# Editing a minibinder against an NADH-quinone oxidoreductase

Target sequence: MNPMIEQIQSKFPQAVTKIYEHNARRIYVDVKPEHIAAVAGFIYNDLSFRYVIASGIDTPEAIEILYHFSHDSTGLMLSVRAAIADKEKPAIGSLTSVIKGISWIEREIHELLGVDFTGHPNLKHLLLTDDWPQGDYPLRHDNKRK

Starting binder sequence: GKLRELVARLRDLLMLVEYIDDDDEEEIEEYFKEAAKTAKQILKELKKHKISSALYKRLEQIVRQMDDDNDMEPWAKHFFNLVNSILRNQ

This is the structural model for those sequences.
């Protein structure tokens, strides 16, 4: 197991639910959503990973957010997945206080998938118009776009 | 149509990369170069569709990041997710 992944698991044994080492350069770590800020903060600040981008995905069982980090000196790509099971009122803590520059992707995921990023200073629309219907999330499978 | 074919091709490229030996960096790079080329073709096709200029600019920015970032895979997957969901919800 990669030593940096061992540090994450050791420091957050209650938060880390799965580790998948796809190969030496790509590792995926599942984290309980309520612990995402602590885990991402450790990765970003203590392990000195570079934040790349995050993506939101609507799946049958959950709305998933994948936070992608790169350790440039080793070439390791670390993807942290938080699965939000409550698709009716999806919420997760904002990482704006932890990762500078993550505000824009949280706004994008919020407007396109309906995720409430608690503590975010400004969850206004980025890509959609302000009069876009509330509850109409273009990236959700249950979107009523007719 | 042509847009849906291009999006399916991008999906297949991103899936196939998962099966390449992690020591074969040259083959991995070739697949990501093809993914970037496919994404640029998708952008050209999207000009024929009614999408907001803000959304088009965002997609264009993501494609540029695929060329500029050494770690293009997260950007390519993000591009695919956005376009695929736009098509499903159009």
């Amino acid at each position: 197991m990669n030593p940096m992944i061992e540090q994450i698991q050791s420091k957050f044994p209650q938060a880390v639910t799965k580790i998948y080492e796809h190969n030496a350069r790509r590792i995926y770590v599942d984290v309980k959503p309520e612990h995402i800020a602590a885990v991402a903060g450790f990765i970003y600040n203590d392990l000195s990973f570079r934040y790349v981008i995050a993506s939101g995905i609507d799946t049958p069982e959950a709305i998933e957010i994948l936070y992608h980090f790169s350790h440039d000196s080793t070439g390791l790509m670390l993807s942290v997945r938080a699965a939000i099971a409550d698709k009716e009122k999806p919420a997760i803590g904002s990482l704006t206080s932890v990762i500078k520059g993550i505000s824009w992707i949280e706004r994008e995921i919020h407007e396109l998938l309906g995720v409430d990023f608690t503590g975010h200073p400004n969850l206004k629309h980025l890509l959609l118009t302000d009069d876009w219907p509330q509850g109409d999330y273009p990236l959700r499978h249950d979107n009523k776009r007719k | 149509g042509k847009l849906r074919e291009l999006v399916a091709r991008l999906r297949d490229l991103l899936m196939l990369v998962e099966y390449i030996d992690d020591d074969d960096e040259e083959e991995i790079e070739e697949y990501f170069k093809e993914a970037a080329k496919t994404a640029k073709q998708i952008l050209k096709e999207l000009k024929k569709h009614k999408i907001s200029s803000a959304l088009y600019k965002r997609l264009e920015q993501i494609v540029r990041q695929m060329d500029d970032d050494n770690d293009m895979e997260p950007w390519a997957k993000h591009f695919f997710n956005l376009v695929n969901s736009i098509l499903r919800n159009q």

The target is an NADH-quinone oxidoreductase from unclassified Elusimicrobiota, possibly a single domain of it, and the binder is a helical protein of 90 residues. All structures and binding effects here are computed, and only experiments could confirm them.

The site centers on target strands carrying Val52, Ile53, Ser55 and His68. Around them lie the target's positively charged Arg25, Arg26 and Arg50, a helix bearing Glu108 and Leu112, and loops bearing Leu127 and Leu139. The binder lays helix 4 across the strands, while helix 3 reaches target Glu108 and the end of helix 1 meets the target's His22–Arg25 loop. Below, residues belong to the binder unless marked as the target's.

## 1. Leu55Ile/Leu82Glu

Leu55 in helix 3 grazes target Leu127, and Leu82 in helix 4 rests against target Glu108. Leu55Ile/Leu82Glu — predicted call: far worse.

The variant cannot be placed reliably on the target. A new carboxylate beside target Glu108 would plausibly be repelled, though the two edits are not separated. The starting design stays.

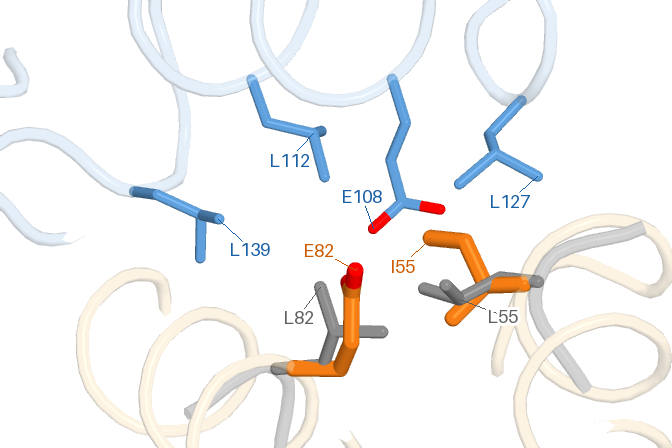
Leu55Ile/Leu82Glu overlaid on the earlier pose near target Glu108 and Leu127, with old side chains gray, new ones orange and target residues blue. The close-ups each come from a single predicted structure, whose polar contacts are dashed; some don't hold up in repeat predictions, and the text doesn't count them.

## 2. Leu82Tyr

Leu82, lying against target Glu108, now changes alone. If the binder takes on Leu82Tyr, its engagement with the target is predicted to be enhanced.

Tyr82 hydrogen-bonds to target Glu108 and extends its packing to target Leu112 and Leu139. Tyrosine seems to suit this mixed patch, offering a ring to the leucines and a hydroxyl to the acid. The gain comes despite lost salt bridges from Glu18 and Asp69. The edit is carried forward.

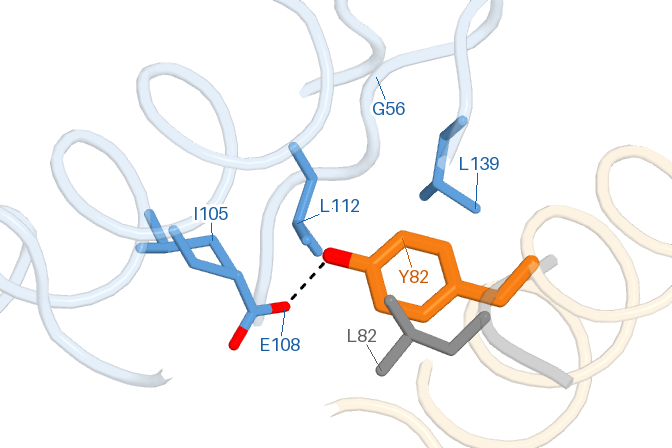
Leu82Tyr among target Glu108, Leu112 and Leu139.

## 3. Pro74Ala

Pro74, early in helix 4, touches target Val52, His68 and Met77. Entry Pro74Ala — computed effect: neutral for binding.

Alanine keeps target Val52 and His68 but loses target Met77, which suggests that this last contact is dispensable. The edit is not kept.

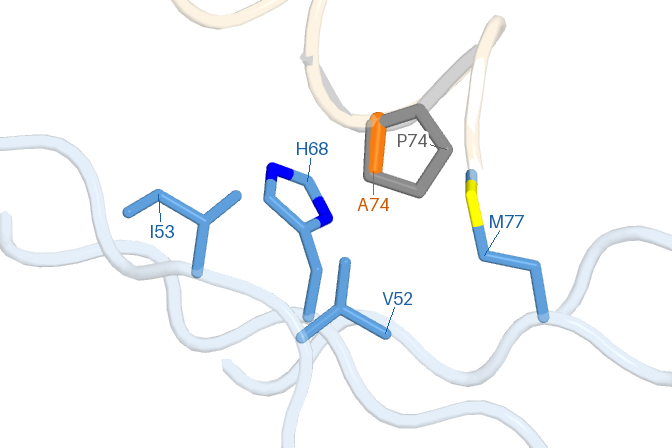
Pro74Ala beside target Val52, His68 and Met77.

## 4. Ser85Gln

Ser85 in helix 4 sits against target Leu139. Per the model, Ser85Gln probably does not alter affinity for the target.

Glutamine retains that contact, reaches target Ile57 and hydrogen-bonds to the backbone of target Gly56 and Asp58. These bonds may only repay the cost of ordering a longer side chain and stripping away its water. Ser85 stays.

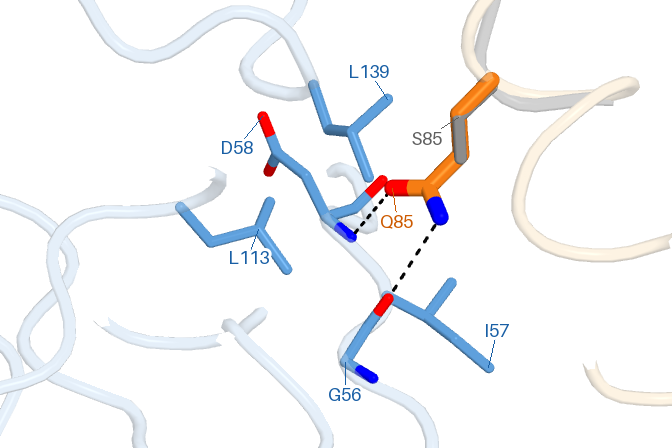
Ser85Gln with target Gly56, Ile57, Asp58 and Leu139.

## 5. Asp21Gly

Asp21, in the loop after helix 1, makes no lasting target contact. For the Asp21Gly variant, the predicted strength of binding persists.

Glycine only brushes target Asn23 and Arg26, so little appears to be gained or lost. The edit is set aside.

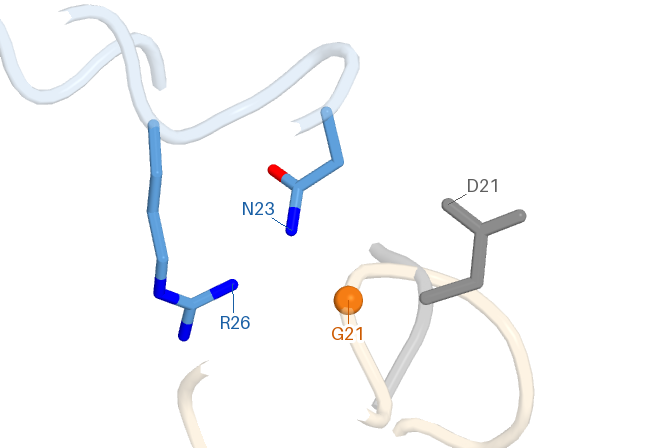
Asp21Gly near target Asn23 and Arg26, with the old binder overlaid on the new pose.

## 6. Arg58Glu

Arg58 in helix 3 forms a salt bridge with target Glu108 and also lies against target Trp104 and Leu127. Arg58Glu — predicted call: far worse.

Glutamate touches the same residues but puts a negative charge beside target Glu108. Turning attraction into repulsion is the likely cause, although Glu18 and Tyr19 also lose contacts. Arg58 stays.

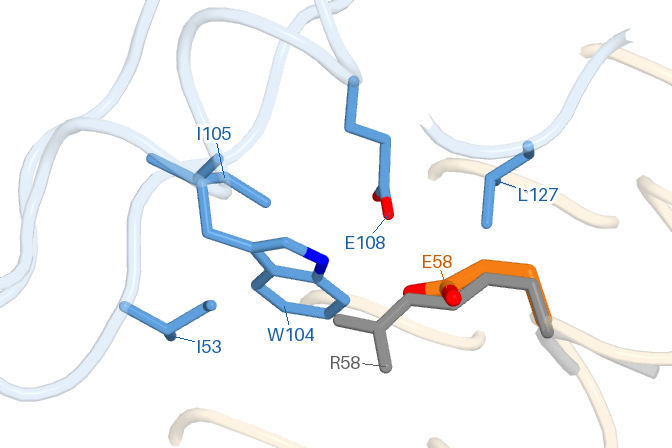
Arg58Glu with target Trp104, Glu108 and Leu127.

## 7. Arg58His

The same arginine, paired with target Glu108, becomes histidine. With Arg58His, the binder's engagement with the target is expected to be severely impaired.

Histidine keeps the packing partners and hydrogen-bonds to target Glu108, while Glu18, Tyr19 and Asp22 lose contacts. A hydrogen bond from a shorter, mostly neutral side chain apparently cannot replace the salt bridge. The edit is dropped.

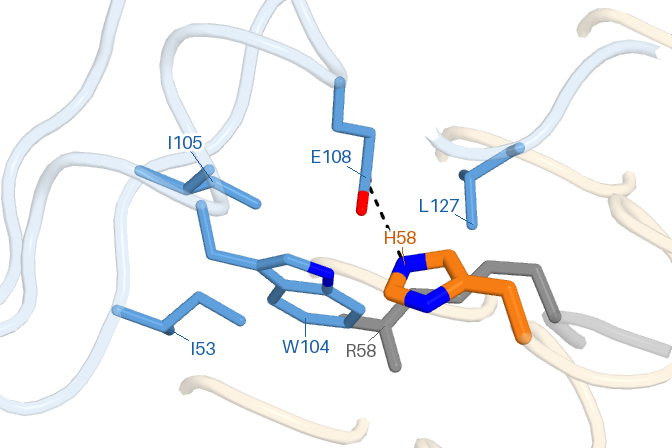
Arg58His with target Trp104, Glu108 and Leu127.

## 8. Asp71Thr

Asp71, in the loop before helix 4, forms a salt bridge with target Arg50 and touches target Val52. Entry Asp71Thr — computed effect: unfavorable for binding.

Threonine keeps both neighbors but offers target Arg50 only a hydrogen bond. Ser52 and Arg88 also lose contacts. Here too, a charge pair seems worth more than its neutral substitute. Asp71 stays.

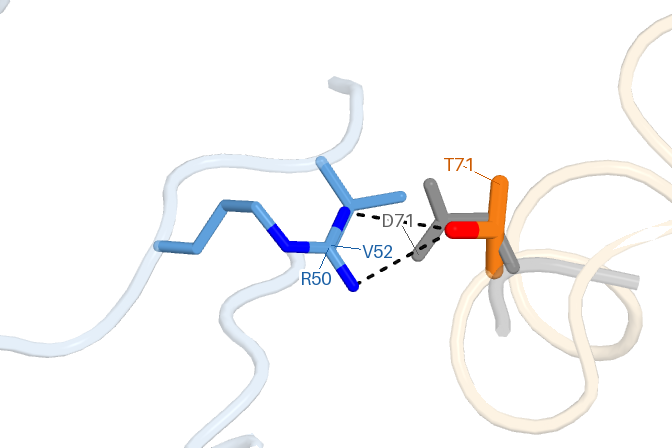
Asp71Thr beside target Arg50 and Val52.

## 9. Arg58Ser/Glu73Met

Arg58 pairs with target Glu108, while Glu73 in helix 4 pairs with target Arg26 and touches target Met77. Per the model, Arg58Ser/Glu73Met probably lowers affinity for the target.

Ser58 reaches only target Leu127, and Met73 simply leans on target Arg26. Losing both salt bridges probably explains the decline, perhaps cushioned by new ones from Asp69 to target Arg50 and Asp71 to target Arg26. Each edit's share is unknown, and neither is kept.

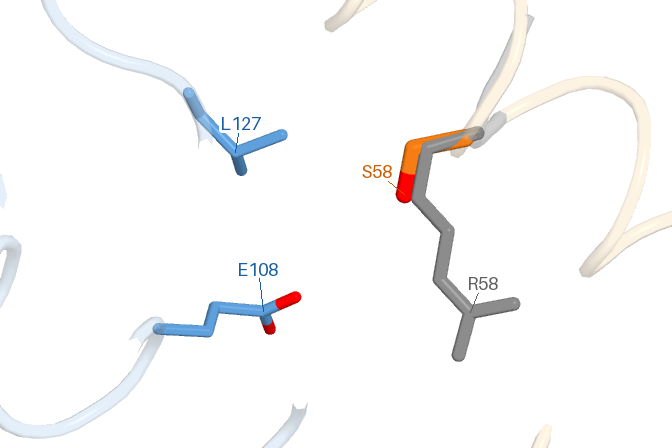
Arg58Ser near target Glu108 and Leu127, with the old binder overlaid on the new pose.

## 10. Lys77Glu

Lys77 in helix 4 hydrogen-bonds to target Tyr28. For the Lys77Glu variant, the modelled strength of binding holds about level.

Glu77 and Glu18 both gain salt bridges to target Arg26, and the Val17 backbone bonds to target Arg25. The lysine's hydrogen bond disappears, as does some packing by Asp22 and Glu73, so gains and losses may cancel. The edit is not kept.

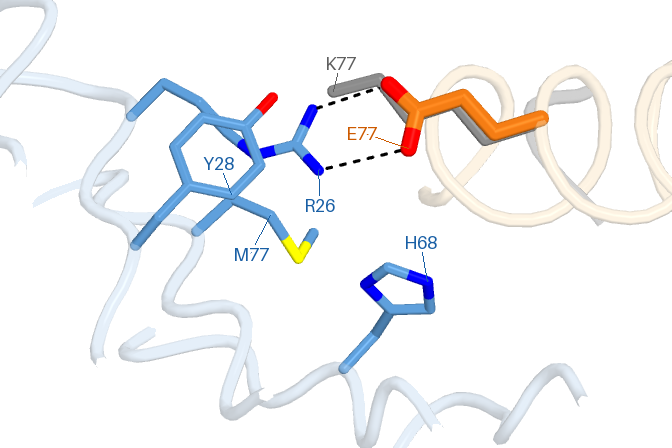
Lys77Glu with target Arg26 and Tyr28.

## 11. His78Tyr

His78, midway along helix 4, sits on target Ile53 and Ser55 and hydrogen-bonds to that serine. His78Tyr — predicted call: far worse.

No dependable bound arrangement emerges, so there are no new contacts to read. The larger ring may not fit against the strand or reproduce histidine's hydrogen bond. His78 stays.

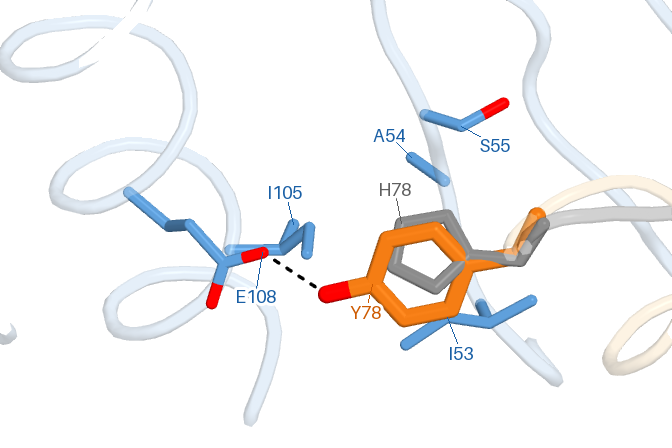
His78Tyr with target Ile53, Ser55 and Glu108.

## 12. Tyr19His

Tyr19, at the end of helix 1, rests on target His22. If the binder takes on Tyr19His, its engagement with the target is predicted to be preserved.

Histidine makes the same contact, suggesting that either ring serves at this edge of the site. Arg88 loses its contact with target His141 at no evident cost. Tyr19 stays.

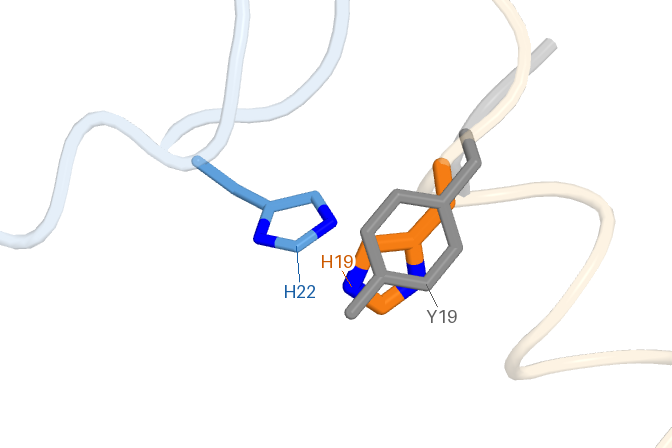
Tyr19His beside target His22.

## 13. Pro74Arg

Pro74 faces target Val52, His68 and Met77. Entry Pro74Arg — computed effect: strongly unfavorable for binding.

The variant's position on the target is uncertain. A spot that accepts proline or alanine probably lacks room for arginine, and nearby target Arg50 may repel its charge. The edit is dropped.

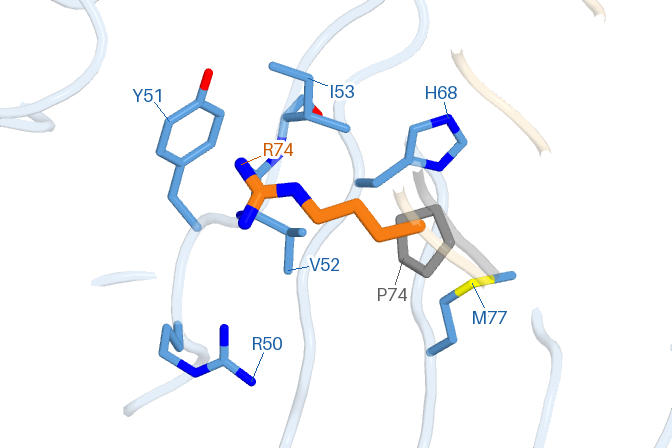
Pro74Arg overlaid on the earlier pose near target Arg50, Val52, His68 and Met77.

## 14. Arg58Tyr/His78Phe

Arg58 supplies the salt bridge to target Glu108, and His78 the hydrogen bond to target Ser55. Per the model, Arg58Tyr/His78Phe probably lowers affinity sharply.

No trustworthy complex results. Tyrosine lacks the positive charge and phenylalanine the ring nitrogens, so either edit or both could be responsible. Neither is kept.

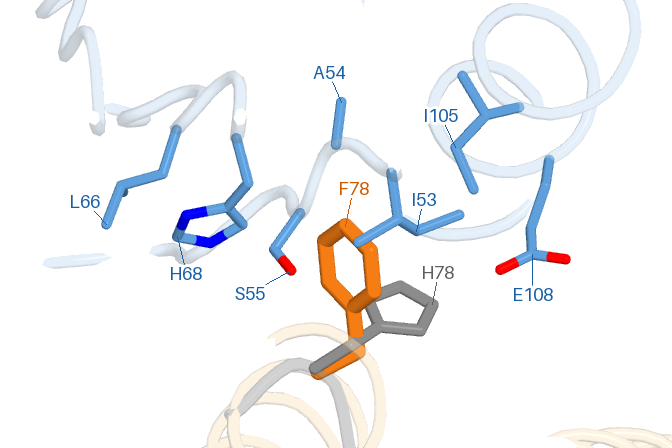
His78Phe overlaid on the earlier pose near target Ile53, Ser55 and His68.

## 15. Ile20Ala/Val83Ala

Ile20, in the loop after helix 1, skims target Arg26, and Val83 in helix 4 has no consistent target contact. For the Ile20Ala/Val83Ala variant, the predicted strength of binding grows.

Ala20 just reaches target Asn23, Ala83 stays off the interface, and Glu18 gains packing against target Tyr28. These contacts do not clearly explain the result, and neither edit can be credited alone. Both join Tyr82 in the best design so far.

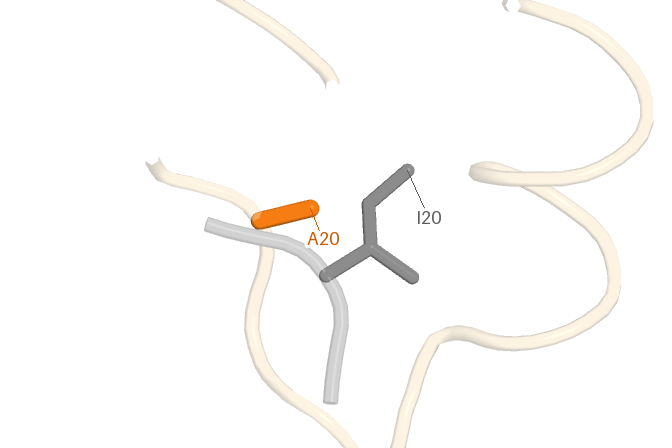
Ile20Ala, with no target residue near enough to be drawn.

## 16. Val17Trp/Ala54Leu

Val17 in helix 1 makes glancing contact with target Arg26, and Ala54 in helix 3 sits against target Leu127. Val17Trp/Ala54Leu — predicted call: worse.

Trp17 still hardly reaches target Arg26, while Leu54 shifts to target Glu111. Leu55 gains contacts with target Leu112 and Leu139, but Arg58 loses target Leu127 and Glu18 loses its packing against target Tyr28. The added bulk may reseat the binder, though the edits are not separated. Both are dropped.

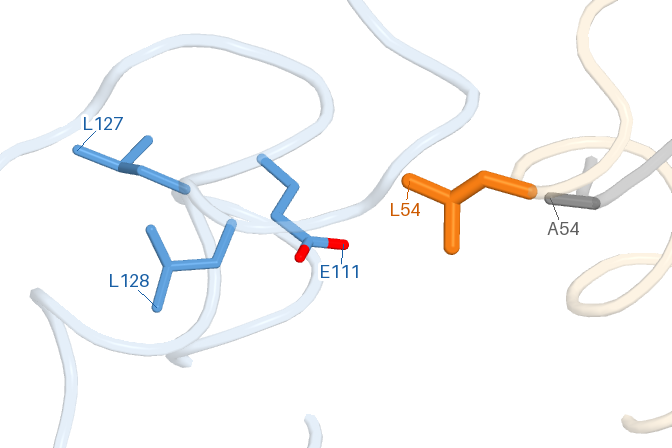
Ala54Leu with target Glu111, Leu127 and Leu128.

## 17. Pro74Thr

Pro74 still lies against target Val52, His68 and Met77. If the binder takes on Pro74Thr, its engagement with the target is expected to be enhanced.

Threonine touches target Val52 and His68, just as alanine does, so its direct contacts leave the gain unexplained. Elsewhere, Asp22 gains a salt bridge to target Arg26, and Glu18 loses packing against target Tyr28. A compact side chain with a hydroxyl may suit this partly polar spot. The edit is carried forward.

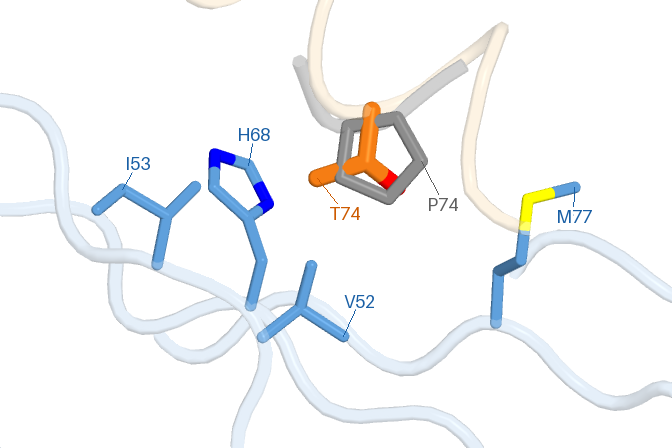
Pro74Thr beside target Val52, His68 and Met77.

## 18. Lys77Ile

Lys77 donates a hydrogen bond to target Tyr28. Entry Lys77Ile — computed effect: favorable for binding.

Ile77 settles against target Arg26. Target Arg25 gains hydrogen bonds with the backbone at Val17 and Ala20 and replaces target Arg26 as the salt-bridge partner of Asp22, while Glu18 loses bonds to target His22 and Tyr28. Glutamate also removes the positive charge at position 77, without benefit, so nonpolar packing and the rearranged loop contacts are the likelier reasons. The edit is carried forward.

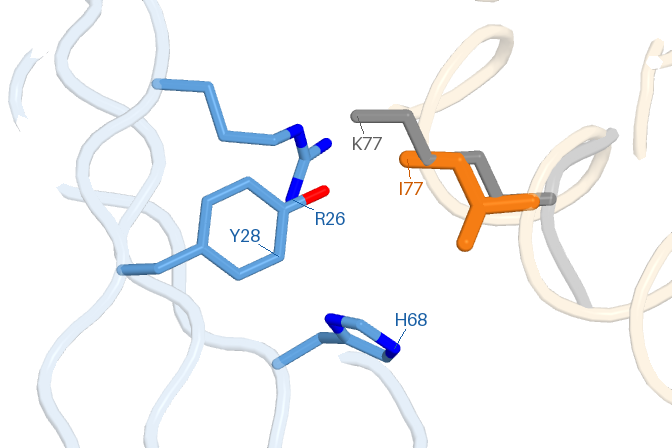
Lys77Ile with target Arg26, Tyr28 and His68.

## 19. Lys33Arg

Lys33 in helix 2 has no regular contact with the target. Per the model, Lys33Arg probably leaves affinity unchanged.

Arginine likewise stays off the interface, although Glu18 gains a hydrogen bond to target His22. Keeping the same charge away from the site plausibly changes little. Lys33 stays.

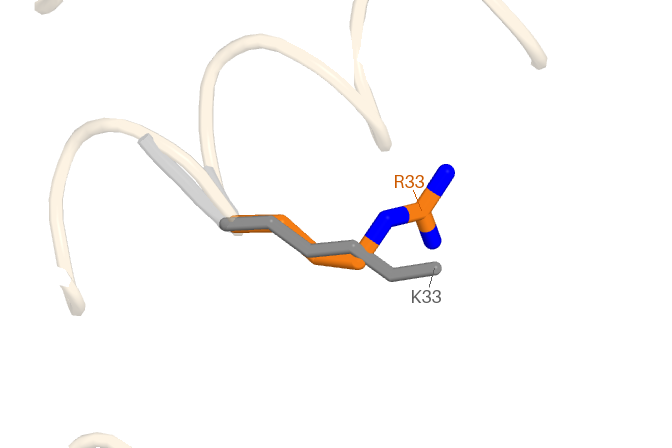
Lys33Arg, with no target residue near enough to be drawn.

## The final design

The best design overall comes from trial 18 and carries Ile20Ala/Pro74Thr/Lys77Ile/Tyr82 in place of Leu82, together with Val83Ala. It is predicted to bind far better than the start, with a confidently modelled interface.

Final binder sequence: GKLRELVARLRDLLMLVEYADDDDEEEIEEYFKEAAKTAKQILKELKKHKISSALYKRLEQIVRQMDDDNDMETWAIHFFNYANSILRNQ

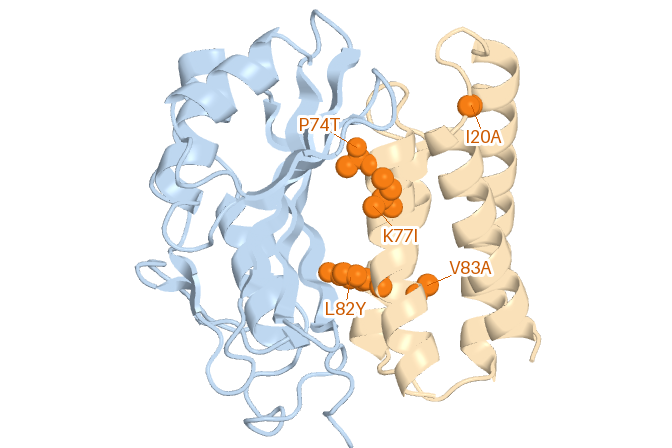
The whole final complex, with the target pale blue, the binder pale orange and side chains that differ from the start as orange spheres.

## What this target wants from a binder

The predictions favor an interface carried by helix 4. Position 78 prefers histidine, bonded to target Ser55. Position 82 prefers tyrosine, which serves both target Glu108 and the neighboring leucines. Position 74 suits a compact residue, with threonine the best tried; in the final design it also hydrogen-bonds to target Arg26. At position 77, nonpolar isoleucine against that arginine fares better than either charged residue.

Around this core, the predictions favor complementary charges, above all Arg58 with target Glu108, and also Asp71 with target Arg50. Neutral hydrogen-bonding substitutes fall short at both. Glu73 and Asp22 pair with target Arg26 and Arg25, respectively, though neither is edited alone.

The predictions disfavor an acid facing target Glu108, arginine at position 74 and a larger ring at position 78, as well as added bulk at positions 17 and 54 together. Extra hydrogen bonds at the rim, such as those from glutamine at position 85, need not improve predicted binding.